An arginine on one of the target's strands is the landmark of this site, with a stretch of loop beside it and a helical surface nearby. The target is a bacterial YCII-related domain-containing protein, and the binder is a nanobody (VHH) of 122 residues.

Target sequence: MKYGFLLLLAVFFFNSGFAQTKKEKTFKDGDYVMKQYYFVMLTKGARRHEITDTAIINKIQAGHLANIDRLAKEGKILVAGPFGDNGDWRGIFIFDCETQEEVEKLLQSDPAIAAGRLAYEIHPWWTAKNAVFK

Starting nanobody: QVQLQESGGGLVQAGGSLRLSCAKSGRSFVTFVMGWFRQAPGKEREFVAAIKVPDDSTNYADSVKGRFTILRDKGMNTAYLQMNSLEPEDTAVYYCAAATNFGYGESDMAFWGQGTQVTVSS

Structure prediction before any mutation:
């Protein structure tokens, strides 16, 4: 009974630690601070070939770019860019979000995803905090 | 609020020439391909020409090879279609399009212009 109570408190403590509203997941690796971001692979959506009306495509694509710009200004998307080849893989995003559920919600606000012109995969992705390309 | 705007369409006699322009305006986006498509009345939209950056490689429909030339400005903000030796069969609405990947198929295009009419009279 007494030790069972301590085990329940320990479980609650660990659950509270994982359920906390922490802004970011980090750890030190030598002189580096490593941080988890979210990598998003954008792929061709299932309805891409069905959407052929140019006015509709233009509206979807304008909304797609506007959503990227908004999310970048909010600090949610850090990197966005297309692939330079021509295949099913269309581009990537790097998100700075606390949870995968937040990334999923933000992606659903993209009209190209909502229309099925693009699809996506979400992967937790670790690199040096504030890494830059030189 | 990205826009592609065609200009330079109109009426021309067979054997004549026209130069179409497509200006990209509004929010900047990466463009690897600019291209031209056309649609004659009662026909499906068909590929005409495309130009790719950075090497300026080009592709043409067989029906326009040797008569049409696609060009661009250095910034990929404007594409041109020089159309020489025009024939009545070239009569169509001509559409500019831009792709964010290296594809030049109809489904590869990210943005489209509104179209400009070209009419070739005999």

Nothing here is measured in a lab: the structures and outcomes are all computed. Numbering runs sequentially along each chain and follows no antibody scheme.

That arginine is the target's Arg90, and the nanobody meets it with Asn101 in CDR3. Further along, the binder's Phe111 and framework Trp112 lie against the helical surface, while CDR1 reaches the target's Leu65 and Pro82. Each round is compared with the parent sequence, meaning the best design up to that point.

## Round 1: Thr100→Gln

Here Thr100→Gln raises predicted binding. The CDR3 threonine only grazes the target's Pro82 and Phe83. Glutamine also makes only light contact, but its reach extends to Gln61 and Leu65 on the helical side. A longer polar side chain may fill this space better, though such faint contacts explain little. Gln100 joins the parent sequence.

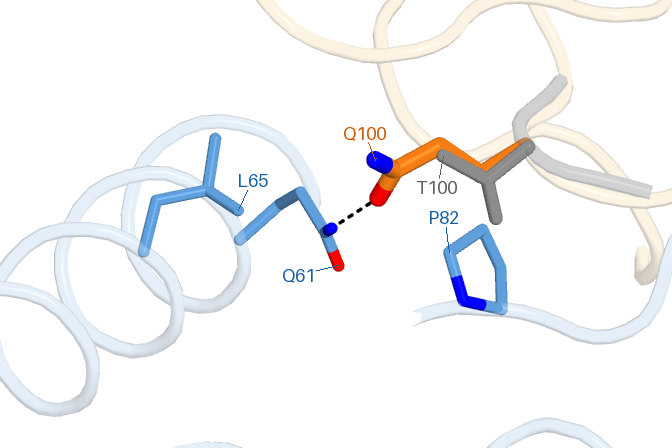
Thr100→Gln near the target's Gln61, Leu65 and Pro82, with the old side chain in gray, the new one in orange and target residues in blue. Throughout, dashed lines are the polar contacts of just the one model drawn; some don't hold up in repeat predictions, and the text doesn't count them.

## Round 2: Phe29→Ser

What Phe29→Ser does to predicted binding is weaken it sharply. Phenylalanine in CDR1 rests against the target's Leu65, a natural hydrophobic pairing. With serine, the complex can no longer be modelled with confidence, so there are no new contacts to read. Losing the ring may remove support that this version of the binder needs. Phe29 stays.

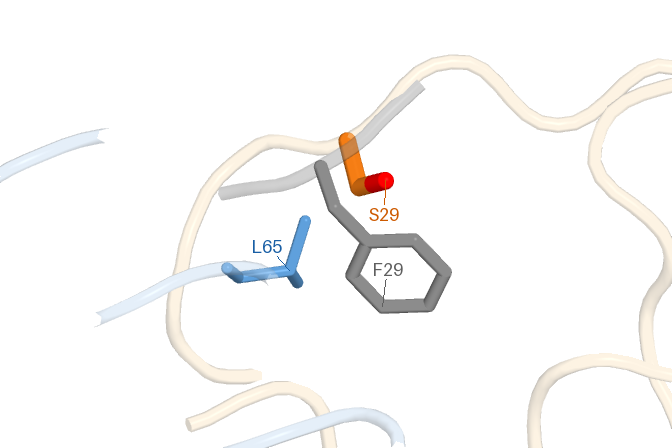
Phe29→Ser beside the target's Leu65.

## Round 3: Val53→Ala

With Val53→Ala applied, binding to the target is predicted to be enhanced. Neither side chain at this CDR2 position keeps up any contact with the target, so the interface offers no explanation. A smaller residue might let the binder's own loops settle differently, but that is a guess. Ala53 is carried forward.

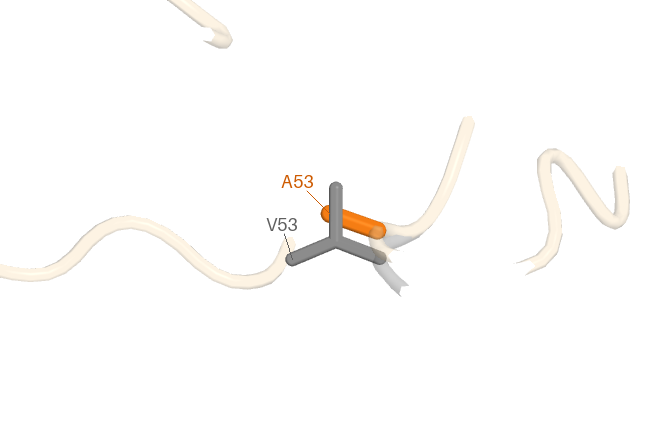
Val53→Ala, with no target residue near enough to be drawn.

## Round 4: Ala110→Asp

The modelled interface after Ala110→Asp is more stable. Alanine in CDR3 simply sits against the target's Gln61. Aspartate keeps that contact and adds salt bridges to the target's Arg48 and Arg117. Elsewhere, the binder's Phe32 picks up packing on Pro82, and Gln100 forms a hydrogen bond to Gln61.

The likely reason for the gain is charge complementarity, since a short carboxylate now answers arginines that the methyl group could not. Asp110 enters the parent sequence.

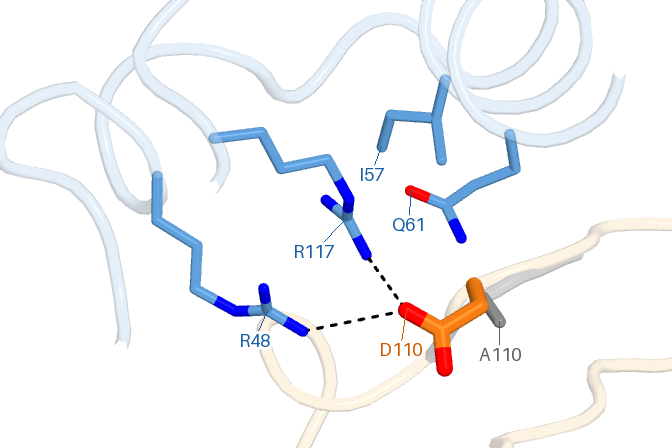
Ala110→Asp among the target's Arg48, Ile57, Gln61 and Arg117.

## Round 5: Asn101→His

Against the parent sequence, the Asn101→His variant loses on predicted affinity. Asparagine hydrogen-bonds to the backbone of the target's Phe83 and Arg90, and it also packs on and bonds to the Arg90 side chain. Histidine holds on to that side chain and touches Asn86, but its backbone partners become Asp85 and Trp89.

Next door, the binder's Phe102 loses its main-chain hydrogen bond with the Asp85 backbone. The bulkier ring seems to shift how CDR3 lines up with the target loop. Asn101 is retained.

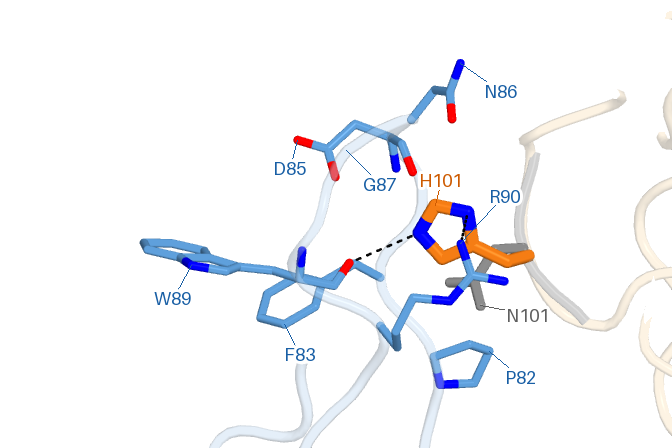
Asn101→His with the target's Phe83, Asp85, Asn86, Trp89 and Arg90.

## Round 6: Phe102→Ser

Here Phe102→Ser raises predicted binding. Phenylalanine lies against the target's Gly84 and Asp85, with its main chain bonded to that of Asp85. Serine preserves this bond and the Asp85 packing, and adds a hydrogen bond to the Gly84 backbone. The binder's Phe32 comes away from Pro82.

This loop offers exposed backbone and an acidic side chain, so it is plausibly a poor seat for an aromatic ring. Ser102 is carried forward.

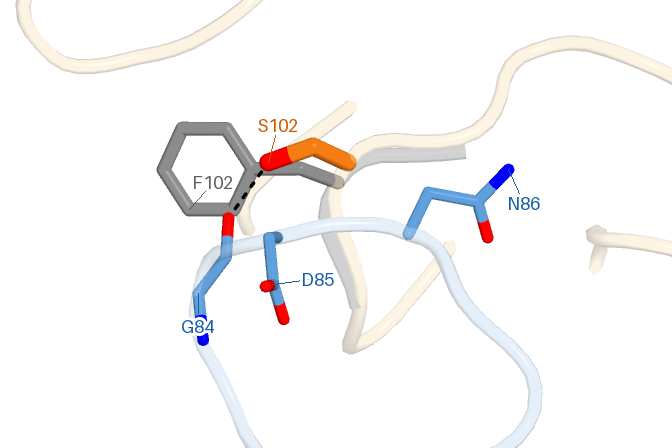
Phe102→Ser against the target's Gly84, Asp85 and Asn86.

## Round 7: Phe32→Val

What Phe32→Val does to predicted binding is leave it about as is. The CDR1 phenylalanine packs against the target's Gly84, which the shorter valine only brushes, while the binder's Gln100 gains packing on Pro82. Either the ring contributes little or the new contact makes up for it. The parent sequence keeps Phe32.

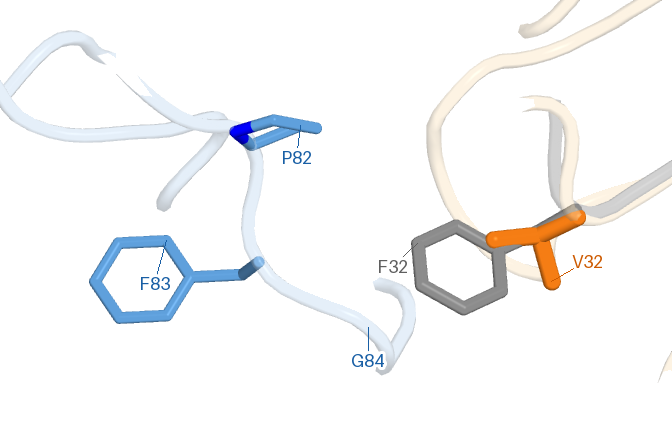
Phe32→Val near the target's Pro82, Phe83 and Gly84.

## Round 8: Ser102→His and Asp110→Ser

With Ser102→His and Asp110→Ser applied together, binding is predicted to be reduced. His102 still bonds to the target's Gly84 backbone and packs along the loop, but the main-chain bond with Asp85 is gone. Ser110 touches Gln61 and gives up the salt bridges to Arg48 and Arg117.

The binder's Asp108 gains a salt bridge to Arg90, and Phe111 gains packing on Asn58 and Ala62, apparently without making up the difference. Losing the charge at 110 is a reasonable suspect given round 4, but the effects of the two replacements cannot be separated. Neither is kept.

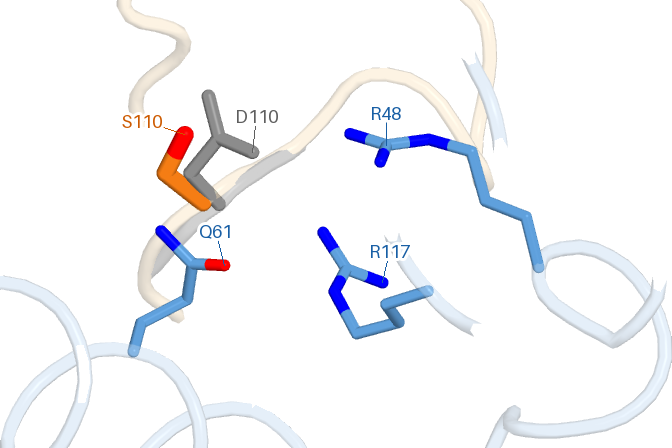
Asp110→Ser with the target's Arg48, Gln61 and Arg117.

## Round 9: Ser102→Met

The modelled interface after Ser102→Met is about as stable as before. Methionine gives up serine's hydrogen bond to the target's Gly84, packs on Gly84 and Asp85, and keeps the main-chain bond with Asp85.

This refines round 6, because position 102 apparently need not be small or polar. A flexible chain does about as well as serine, which suggests that the rigid ring was the drawback of phenylalanine. Ser102 stays.

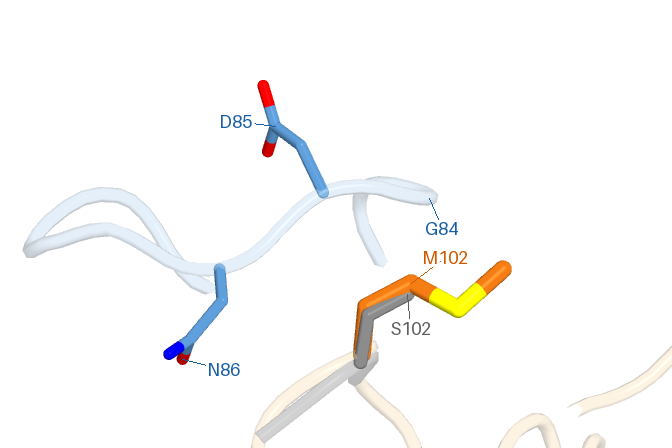
Ser102→Met alongside the target's Gly84, Asp85 and Asn86.

## Round 10: Gln100→Ile and Gly103→Asn

Against the parent sequence, the variant with Gln100→Ile and Gly103→Asn loses heavily on predicted affinity. Ile100 trades glutamine's light, scattered contacts for packing on the target's Pro82. Where glycine only skims Asn86, Asn103 packs against it and bonds to the Gly87 backbone. The binder's Asp108 and Asp110 gain contacts with Arg90, but Ser102 loses its main-chain bond with Asp85.

Adding a branched residue and removing a flexible glycine could each reshape CDR3, so the blame cannot be assigned to one. Both are discarded.

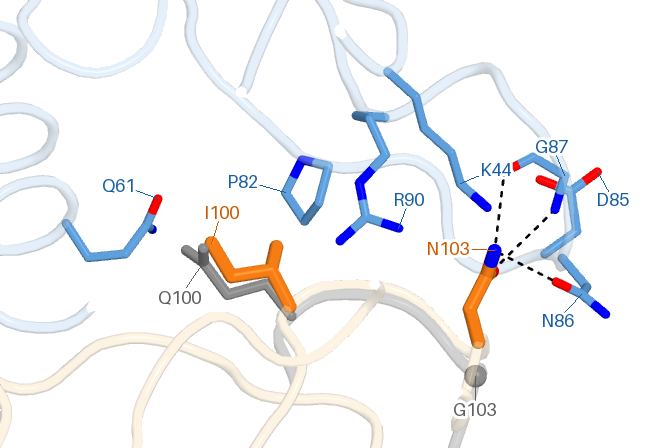
Gln100→Ile and Gly103→Asn with the target's Gln61, Pro82, Asn86, Gly87 and Arg90.

## Round 11: Ser107→Val

Here Ser107→Val keeps predicted binding roughly steady. This CDR3 residue hydrogen-bonds to the target's Arg48 through its backbone, which valine can do just as serine does. The binder's Trp112 loses its packing on Ile57 at no evident cost. The serine hydroxyl looks dispensable, but with nothing gained, Ser107 remains.

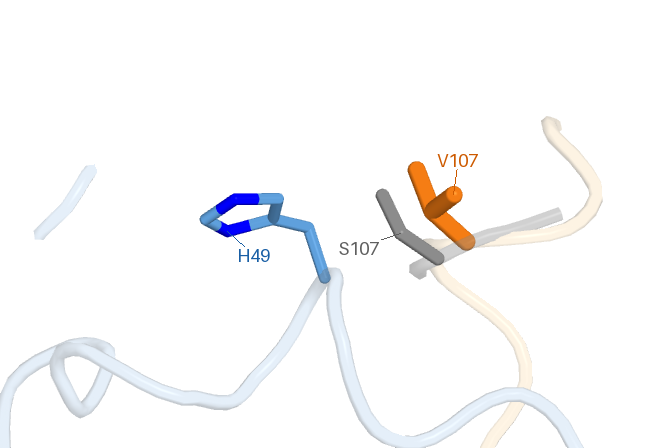
Ser107→Val next to the target's His49.

## Round 12: Asn101→Asp

What Asn101→Asp does to predicted binding is weaken it greatly. Aspartate forms a salt bridge with the target's Arg90, and the binder's Asp108 gains one too. However, position 101 loses its hydrogen bonds to the backbone of Phe83 and Arg90. Ser102 still bonds to the Asp85 backbone, but no longer through its own main chain.

Aspartate has nearly the shape of asparagine but lacks the amide NH2 that can donate to backbone carbonyls. The new charge pairing apparently cannot replace that fit. Asn101 stays.

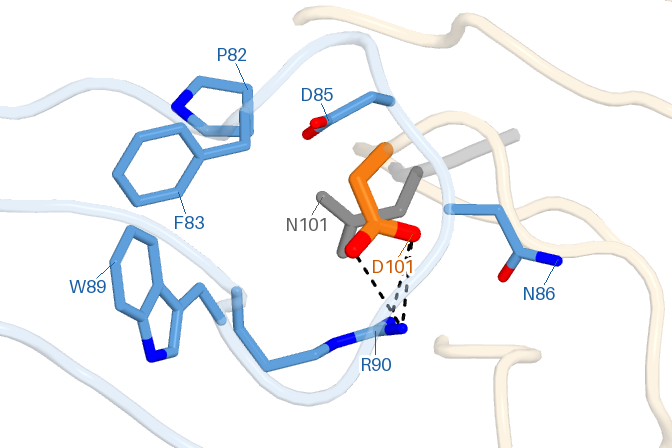
Asn101→Asp with the target's Phe83, Asp85, Trp89 and Arg90.

## Round 13: Ser107→Ala

With Ser107→Ala applied, binding is predicted to be more or less maintained. The backbone hydrogen bond to the target's Arg48 fades to a light touch, and the binder's Trp112 again leaves Ile57. Taken with the valine result, this suggests that neither the side chain at 107 nor its backbone bond carries much weight. The parent sequence is unchanged.

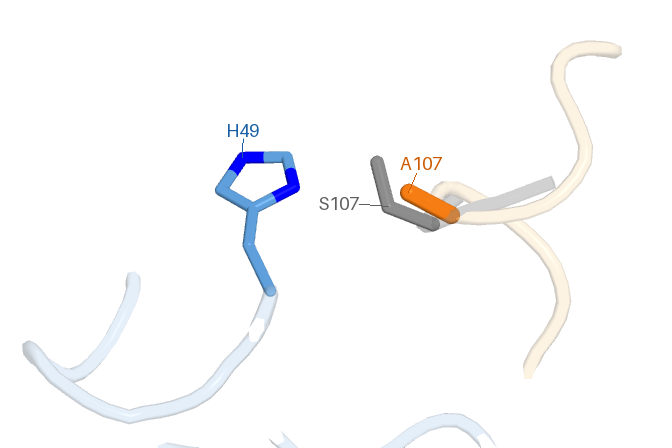
Ser107→Ala next to the target's His49.

## Round 14: Phe29→Ser and Gly105→Glu

The modelled interface after Phe29→Ser and Gly105→Glu is more stable. Ser29 gives up the packing on the target's Leu65, and position 105 in CDR3 has no lasting target contact as either glycine or glutamate. The contacts therefore do not account for the gain.

Phe29→Ser alone was strongly unfavorable in round 2, but the parent sequence has since acquired Ala53, Asp110 and Ser102. A better anchored CDR3 may make the ring unnecessary, or Glu105 may compensate through its charge or its effect on loop shape. Neither replacement can be credited alone, and both are carried forward.

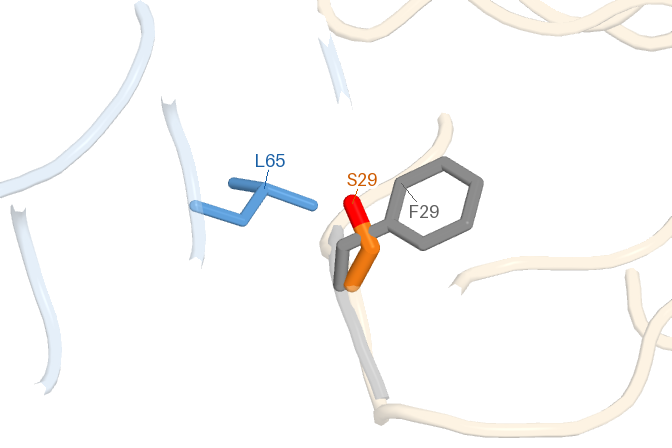
Phe29→Ser beside the target's Leu65.

## Round 15: Asn101→Arg

Against the parent sequence, the Asn101→Arg variant loses by a wide margin on predicted affinity. Arginine spreads over the target's Pro82, Phe83, Asn86 and Arg90, bonds to the backbone of Phe83, Asp85, Gly87 and Trp89, and forms a salt bridge with Asp85. It also brings a positive charge close to Arg90 and loses asparagine's hydrogen bonds to that residue.

Ser102 makes other hydrogen bonds to the loop but loses its main-chain pairing with Asp85. Repulsion may add to the damage, although neutral histidine and acidic aspartate also fall short, so the common problem is more likely a disturbed backbone fit. Asn101 is kept.

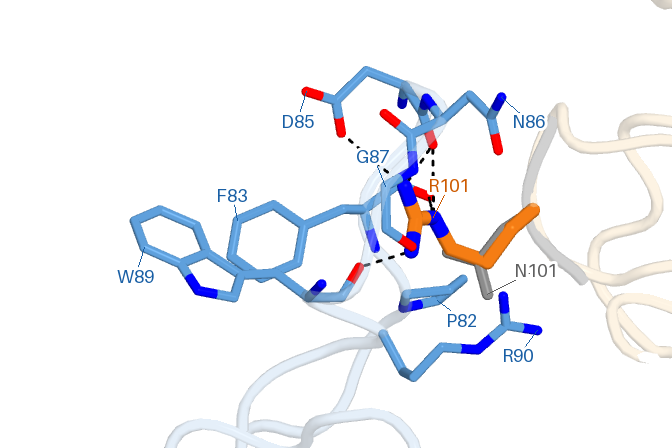
Asn101→Arg with the target's Phe83, Asp85, Gly87, Trp89 and Arg90.

## What this target wants

The best design overall comes from round 14 and carries Phe29→Ser, Val53→Ala, Thr100→Gln, Phe102→Ser, Gly105→Glu and Ala110→Asp. It is predicted to bind far better than the starting nanobody, and its interface is modelled with confidence.

Final sequence: QVQLQESGGGLVQAGGSLRLSCAKSGRSSVTFVMGWFRQAPGKEREFVAAIKAPDDSTNYADSVKGRFTILRDKGMNTAYLQMNSLEPEDTAVYYCAAAQNSGYEESDMDFWGQGTQVTVSS

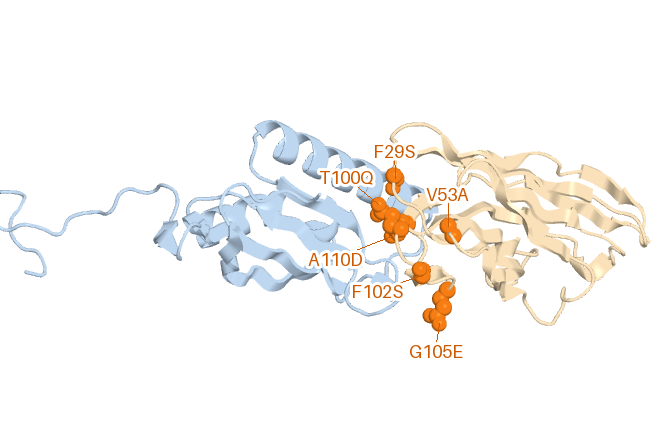
The whole final complex, with the target in pale blue, the binder in pale orange and the side chains that differ from the start as orange spheres.

The predictions favor a CDR3 that matches the backbone of the target's strand and loop. Asparagine at binder position 101, bonded to Phe83 and Arg90, outperforms every alternative tried. Position 102 takes serine or methionine in preference to phenylalanine, and its main-chain bond with Asp85 is missing from every less favorable variant whose contacts can be read. Glutamine is preferred to threonine at 100, where it ends up bonded to Gln61.

They also favor acidic side chains facing the target's basic residues, most clearly Asp110 against Arg48 and Arg117. In the final model, the binder's Asp108 pairs with Lys44 and Arg90, and its Arg27 with Asp69. Phe111 covers Gln61 and Leu65, while Trp112 covers Thr54 and Ile57. These last four binder residues are never varied, so their importance is inferred from contacts alone.

Positions 32 and 107 tolerate the replacements tried, alanine is favored at 53 for unclear reasons, and Ser29 is supported only alongside Glu105 in the later background. The predictions argue against bulk or charge at 101, against combining Ile100 with Asn103, and against accepting extra contacts at the price of the backbone pairing with the target loop.